Sequence edits to a minibinder against a DUF1257 domain-containing protein

The target was a DUF1257 domain-containing protein from Actinomycetes.

Target sequence: MSHFTRVRTKLMDEMTIREALTRMGYTVMLANDGVFGWQGRRAEAAFKVRPSKTRFEIGFVPEPRSGYSIVADWWGVAVVKQEVFTQQLTREYAYVATVATLTAKGFEVQEQVIEDSGEIRMVLRRQVGV

Starting binder sequence: EEDEEEFLEFAREQYGIDEDTDLNINLGPADSDENERRIALILDPIDDPLELTIDMKLLEDEDGDEYFLVGINVEPIED

Structure prediction before any mutation:
Amino acid sequence: MSHFTRVRTKLMDEMTIREALTRMGYTVMLANDGVFGWQGRRAEAAFKVRPSKTRFEIGFVPEPRSGYSIVADWWGVAVVKQEVFTQQLTREYAYVATVATLTAKGFEVQEQVIEDSGEIRMVLRRQVGV
Amino acid sequence: EEDEEEFLEFAREQYGIDEDTDLNINLGPADSDENERRIALILDPIDDPLELTIDMKLLEDEDGDEYFLVGINVEPIED
């Protein structure tokens, strides 16, 4: 029995996901050699990350018209819980997407902070008459 | 107004929500406490649904520059 699970995220934009992962401290890699799992098993994905201090990987699969799914062997990954990873990714994705939208309207990020609760707070400013 | 509609369309595109998704939006353009916008999305990545909340507050400084104060949070949804 495979230990891989597949979780729908409804996160639609690949570049936003990749930037969110980078903000979480990961390096995004192509997954053409597969997503590493328990007992050397590999799952298919478009791209992946590998948490530090483990060989196990977390992959991302595009779903037609329904965003990306996360594919990982969470027994093997262990150092990061699925729920924690998914919640953090969702927050970072929203950050990246919100920043992208507001910067397109002329705003610039002045500061940001991640609170102990995990909440992301930020200030964006647009100068009049620039 | 137009910015609200653009933000809602952005949220639908980025998170794949449909027309029937419940959004809790408090729109108050008149003062700082009523300038807050909130998008609350129900995300179900597994059998444990999540609520994504994006709180936005638009302010203006003395020079006429506009500031957004943004808060982004995710919490498990209780039933």

All structures and effects on binding described here were predicted computationally rather than measured.

In trial 1, F10Q, Q14L and L52K weakened the modelled interaction, and the starting design remained the baseline. Binder F10 had rested on target A97 and T101, binder Q14 had hydrogen-bonded to target M12 and Y93, and binder L52 had covered target T90 and A94. The variant could not be placed reliably. Glutamine and lysine probably suited this largely nonpolar helical face poorly, although no edit was tested alone.

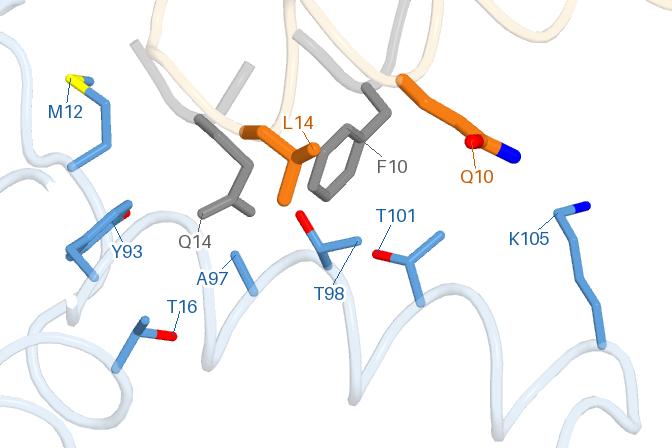
Q14L and F10Q near target M12, Y93, A97 and T101, with old side chains gray, new ones orange and target residues blue. In every panel, a dashed line is a polar contact in that particular model; the text goes by what most predictions agree on, which may be fewer bonds.

Trial 2 combined P45L, L50V and D65N, and computed binding went down sharply. In the baseline, P45 had grazed target V7 and R8, L50 had leaned on target Q87, and D65 had formed a salt bridge with target R125. A shorter side chain at 50 or the lost charge at 65 may have mattered, but the new binding mode was too uncertain to tell.

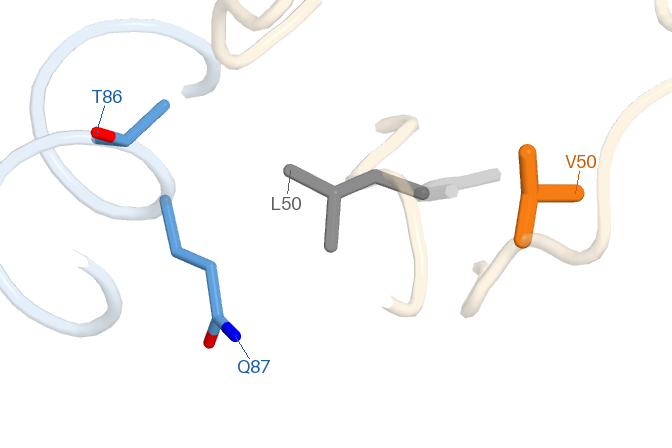
L50V beside target T86 and Q87, with the variant superimposed on the baseline pose.

The edits of trial 3, Q14Y, Y15D and L50N, were predicted to be severely damaging and gave no dependable complex. Binder Y15 had lain against target L11 and Y93, where a small, charged aspartate would plausibly be costly to bury. Its effect could not be separated from those of the other edits.

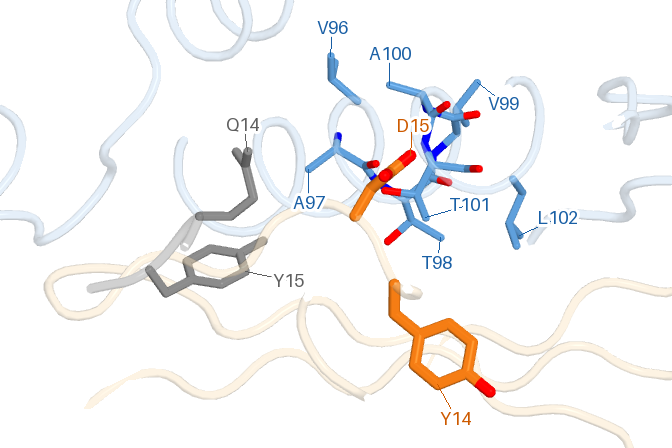
Q14Y and Y15D overlaid on the baseline pose, with target V96 to L102.

With E13R and F68R in trial 4, the modelled interaction became much weaker. Binder E13 had only brushed target M12, whereas binder F68 had sat among target L102, F107 and L124 and paired with the backbone of L124. A charge in that hydrophobic patch was the likelier cause, although the variant's own contacts could not be established.

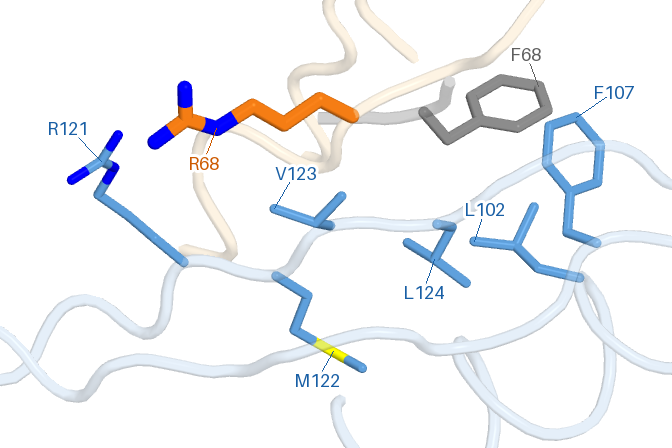
F68R with target L102, F107 and R121 to L124.

Trial 5 introduced L69Y and P76L, which were predicted to be tolerated, with no clear gain. The tyrosine kept the leucine's contact with target V123 and also reached target R121, while binder L76 skimmed target E83 and Q87. Elsewhere, the backbone of binder V74 gained a hydrogen bond to target Q87, but binder D65 and E66 lost contacts with target Q127, V128 and F107. These changes may have offset each other, and the starting design stayed the baseline.

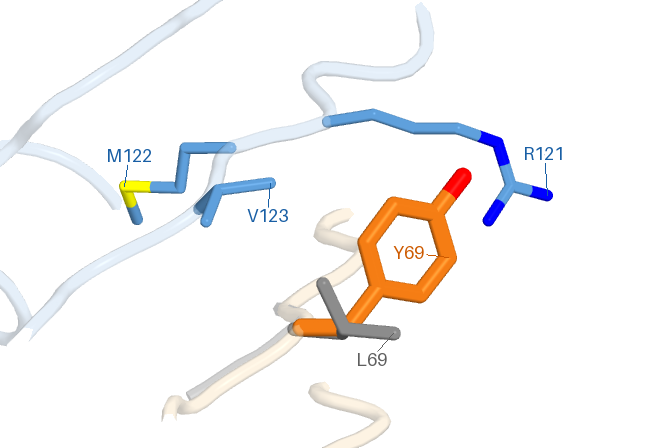
L69Y alongside target R121, M122 and V123.

In trial 6, F68Y, G71E and N73T lowered computed binding. All lay on the binder's fourth strand, which paired with a target strand. The edits added a hydroxyl to the ring facing target L102, F107 and L124, and put an acid where glycine had approached target E119 to R121. Either could have been unfavorable, but no trustworthy pose was available to distinguish them.

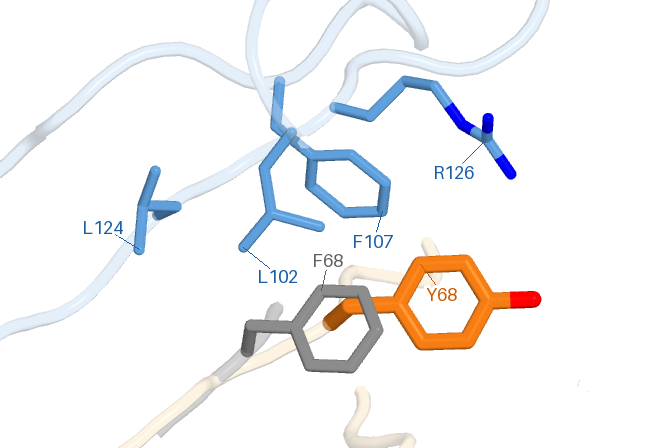
F68Y placed on the baseline pose, with target L102, F107, L124 and R126.

F10W and L52Y, tested in trial 7, were predicted to be strongly damaging. Both enlarged binder side chains that had fitted against a target helix, F10 at A97 and T101 and L52 at T90 and A94. Crowding was a reasonable inference, though the variant's placement remained unresolved.

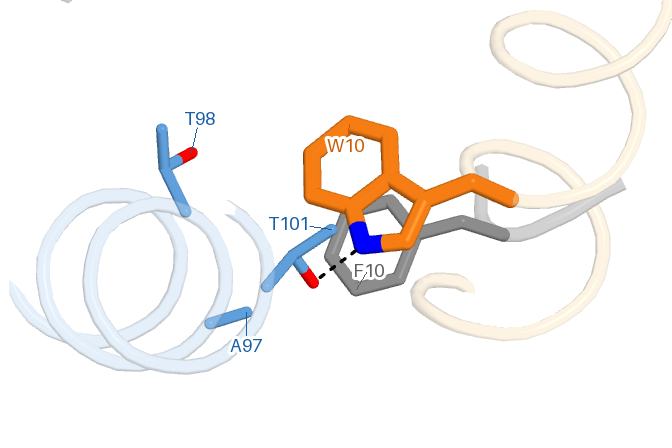
F10W next to target A97, T98 and T101.

Trial 8 brought together Q14Y, G16S and V74I, and the modelled interaction got stronger. Binder Y14 retained the backbone hydrogen bonds to target M12 and Y93 and added packing against target D13 and T16. Where glycine had made little contact, binder S16 paired with the backbone of target K10 and lay against target K10, M12 and S66. Binder I74 met the same residues as valine had, and binder D65 lost its hold on target Q127 and V128. The new contacts pointed to positions 14 and 16, and suggested that Q14Y alone had not caused the loss in trial 3. All three edits entered the baseline.

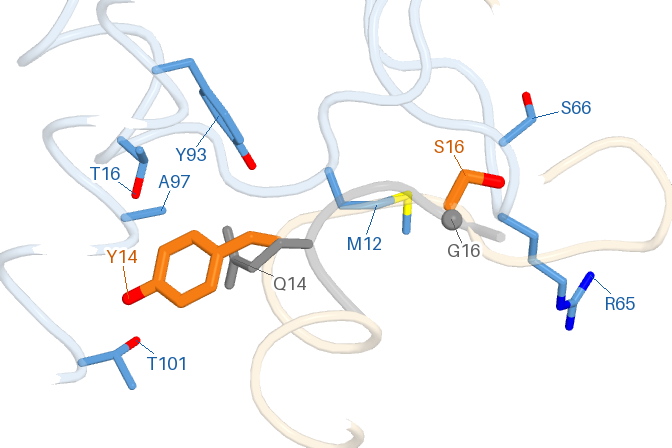
Q14Y and G16S among target M12, T16, S66, Y93 and A97.

After D44F and E66F in trial 9, computed binding fell steeply. Binder E66 had formed a salt bridge with target R126 while resting on target F107, and binder D44 had lightly touched target R8. Replacing acids near arginines with phenylalanines may have removed useful electrostatic attraction, but the model gave no reliable arrangement of the complex.

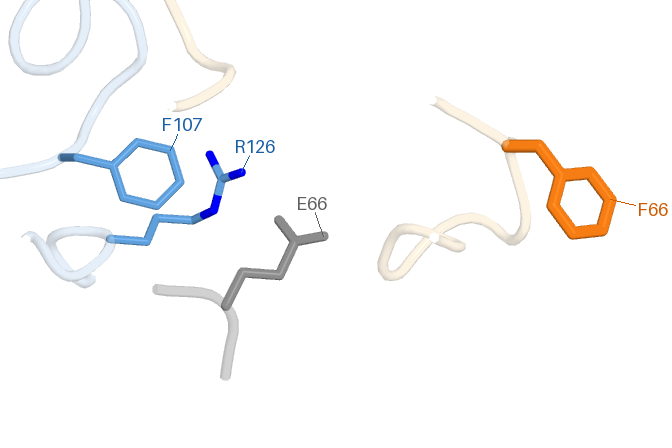
E66F superimposed on the baseline pose, near target F107 and R126.

Trial 10 comprised D20N, I42Y and D44S and left computed binding essentially unchanged. Binder position 20 had no consistent partner before or after, Y42 lost the isoleucine's faint contact with target K10, and the glancing contact at binder position 44 moved from target R8 to K10. Such marginal involvement was consistent with the outcome, and the edits were not kept.

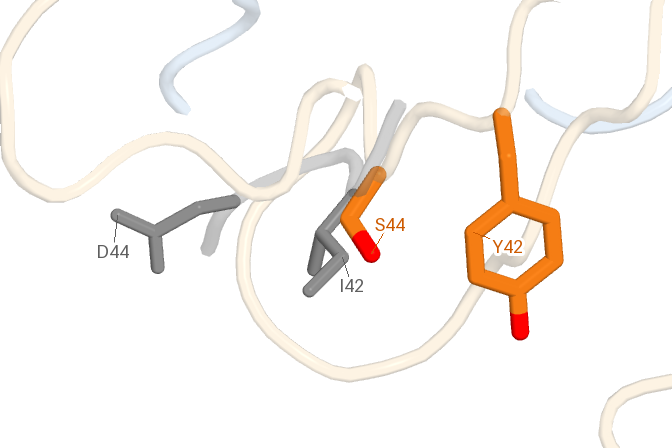
D44S and I42Y, with the old binder overlaid on the new pose and no target residue near enough to draw.

In trial 11, Y14V and I42L made the modelled interaction weaker. Binder V14 still met target Y93 and A97 but no longer reached target D13 or T16, and its backbone bond to target M12 disappeared. Binder Y15 shifted from target L11 to A94, and binder S16 lost its backbone bond to target K10. Position 42 stayed marginal, so the large ring at 14 had probably helped to seat the adjoining loop.

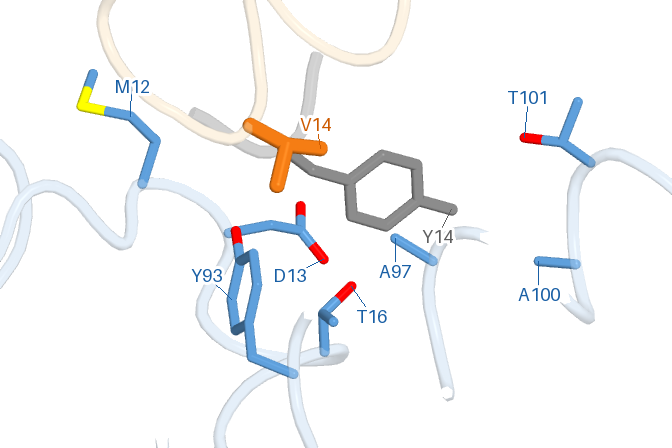
Y14V with target M12, D13, T16, Y93 and A97.

Trial 12 paired D44E with P45M and was predicted to be highly damaging. The original residues had made only fleeting contact around target V7 and R8, and the variant could not be positioned with confidence. The contacts did not explain so large a loss.

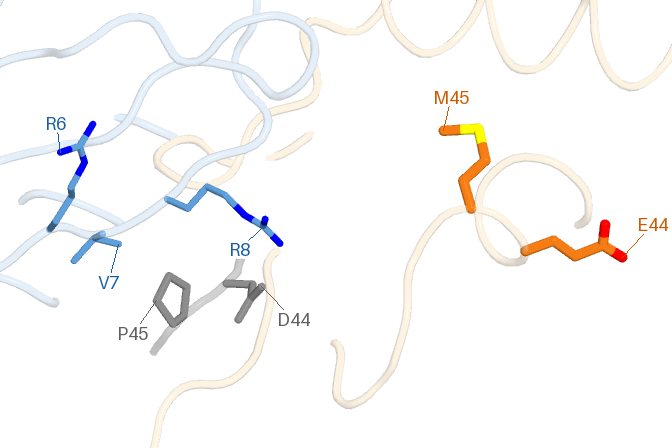
P45M and D44E laid over the baseline pose, beside target R6, V7 and R8.

Y15F and S16V followed in trial 13, and computed binding went up. Binder F15 kept the packing against target L11 and Y93 and added target A94, suggesting that a ring without a hydroxyl suited this nonpolar spot. Binder V16 preserved the serine's contacts with target K10, M12 and S66, including the backbone bond, so these did not require a hydroxyl either. Both edits were carried forward, their separate contributions unknown.

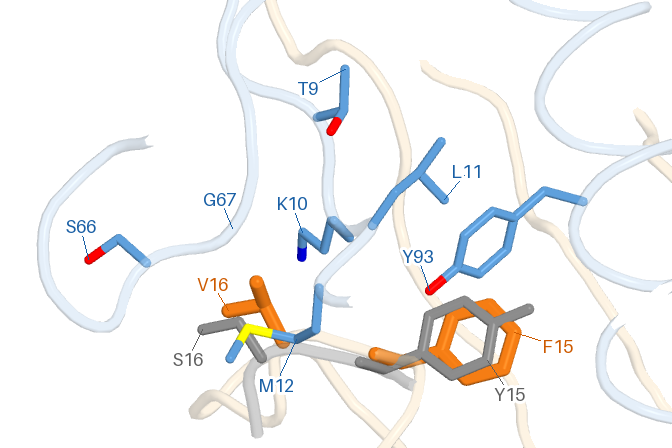
S16V and Y15F with target K10, L11, M12, S66 and Y93.

In trial 14, P45D and N73T were predicted to be advantageous. Proline had made no lasting contact in the baseline, whereas binder D45 lay against target V7 and R8 and hydrogen-bonded to the R8 backbone. Binder D20 also gained a salt bridge with target K10, while T73 touched target E119 less than asparagine had. A small hydrogen-bond acceptor beside this basic strand was the more plausible source of the gain, though it was not isolated. The pair joined the baseline.

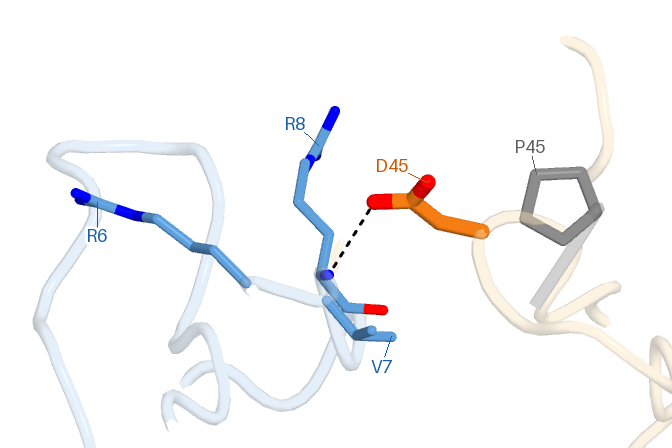
P45D beside target R6, V7 and R8.

Trial 15 tested D65N and P76V, which greatly weakened the modelled interaction. Neither position had a stable partner in the baseline, and the new N65 and V76 merely grazed target V128 and Q87, respectively. Binder D45, however, lost its packing against target V7 and its bond to target R8. The local contacts did not account for the result, which may have reflected a wider shift.

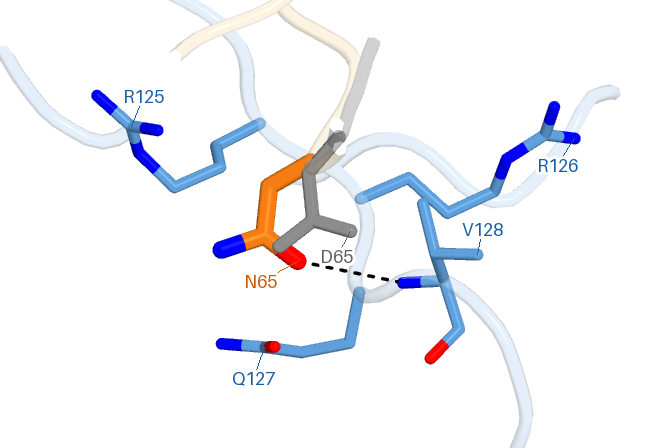
D65N near target R125 to V128.

With F68Y and P76V in trial 16, computed binding dropped markedly. Binder Y68 kept contact with target F107 but lost target L102 and L124, including the backbone pairing, and binder V76 hardly reached target Q87. Binder D20, L41 and I42 also lost their contacts with target K10. Together with trial 6, this suggested that the hydrophobic patch disfavored a hydroxyl, although P76V may have contributed.

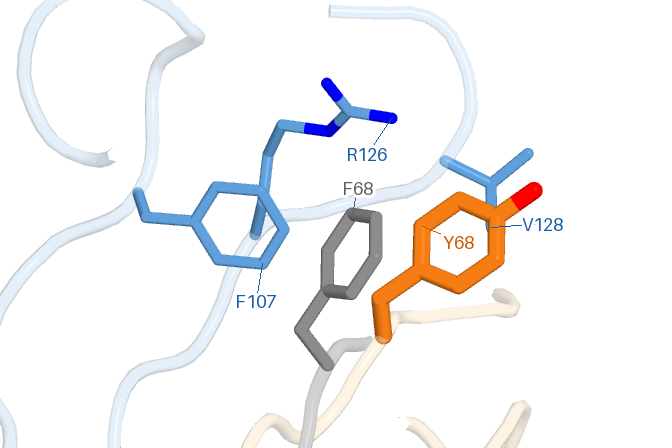
F68Y with target F107, R126 and V128, the old binder superimposed on the new pose.

Trial 17 combined D48T with P76V, and the modelled interaction became far weaker. Locally the changes looked favorable: threonine removed a negative charge near target E83 and met target Q87 and T90, while valine settled against target Q87 and R91. Yet binder D20, L41 and I42 again let go of target K10. P76V was a suspect because it was shared with trials 15 and 16, but it was never tested alone.

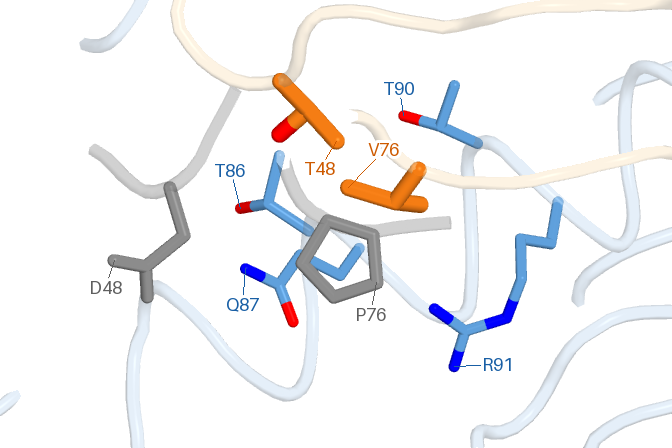
D48T and P76V with target T86, Q87, T90 and R91, the old binder overlaid on the new pose.

The best design was that of trial 14, which carried Q14Y, Y15F, G16V, P45D, N73T and V74I. Its predicted binding was far stronger than that of the starting design, and its interface was modelled with confidence.

Final binder sequence: EEDEEEFLEFAREYFVIDEDTDLNINLGPADSDENERRIALILDDIDDPLELTIDMKLLEDEDGDEYFLVGITIEPIED

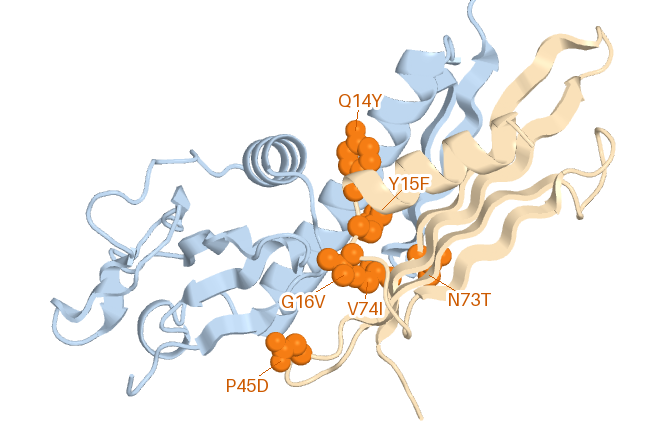
The final complex, with the target pale blue, the binder pale orange and side chains that differ from the start as orange spheres.

Overall, the predictions favored a binder that paired backbones with the target and covered its helical face with closely fitting nonpolar side chains. Binder F68, V70 and I72 hydrogen-bonded to the backbone of target L124, M122 and I120, with phenylalanine preferred at 68, while binder F10, L52, M56 and I74 lined the helix. Around target K10 to T16 and Y93, the preferred binder combination was tyrosine at 14, phenylalanine at 15 and a compact residue such as valine at 16. Acidic binder residues complemented basic parts of the target, with E6 at K105, D18 and D20 at K10, D45 at the R8 backbone, D61 at R125 and E66 at R126.

With the caveat that edits were always tested in groups, the predictions argued against polar, charged or bulkier replacements at binder positions 10, 52 and 68, a small side chain at 14, an acid at 15, leucine or methionine at 45, loss of the acid at 65 or 66, and valine at 76. They favored preserving the contacts around target R8 and K10 over adding packing near target Q87.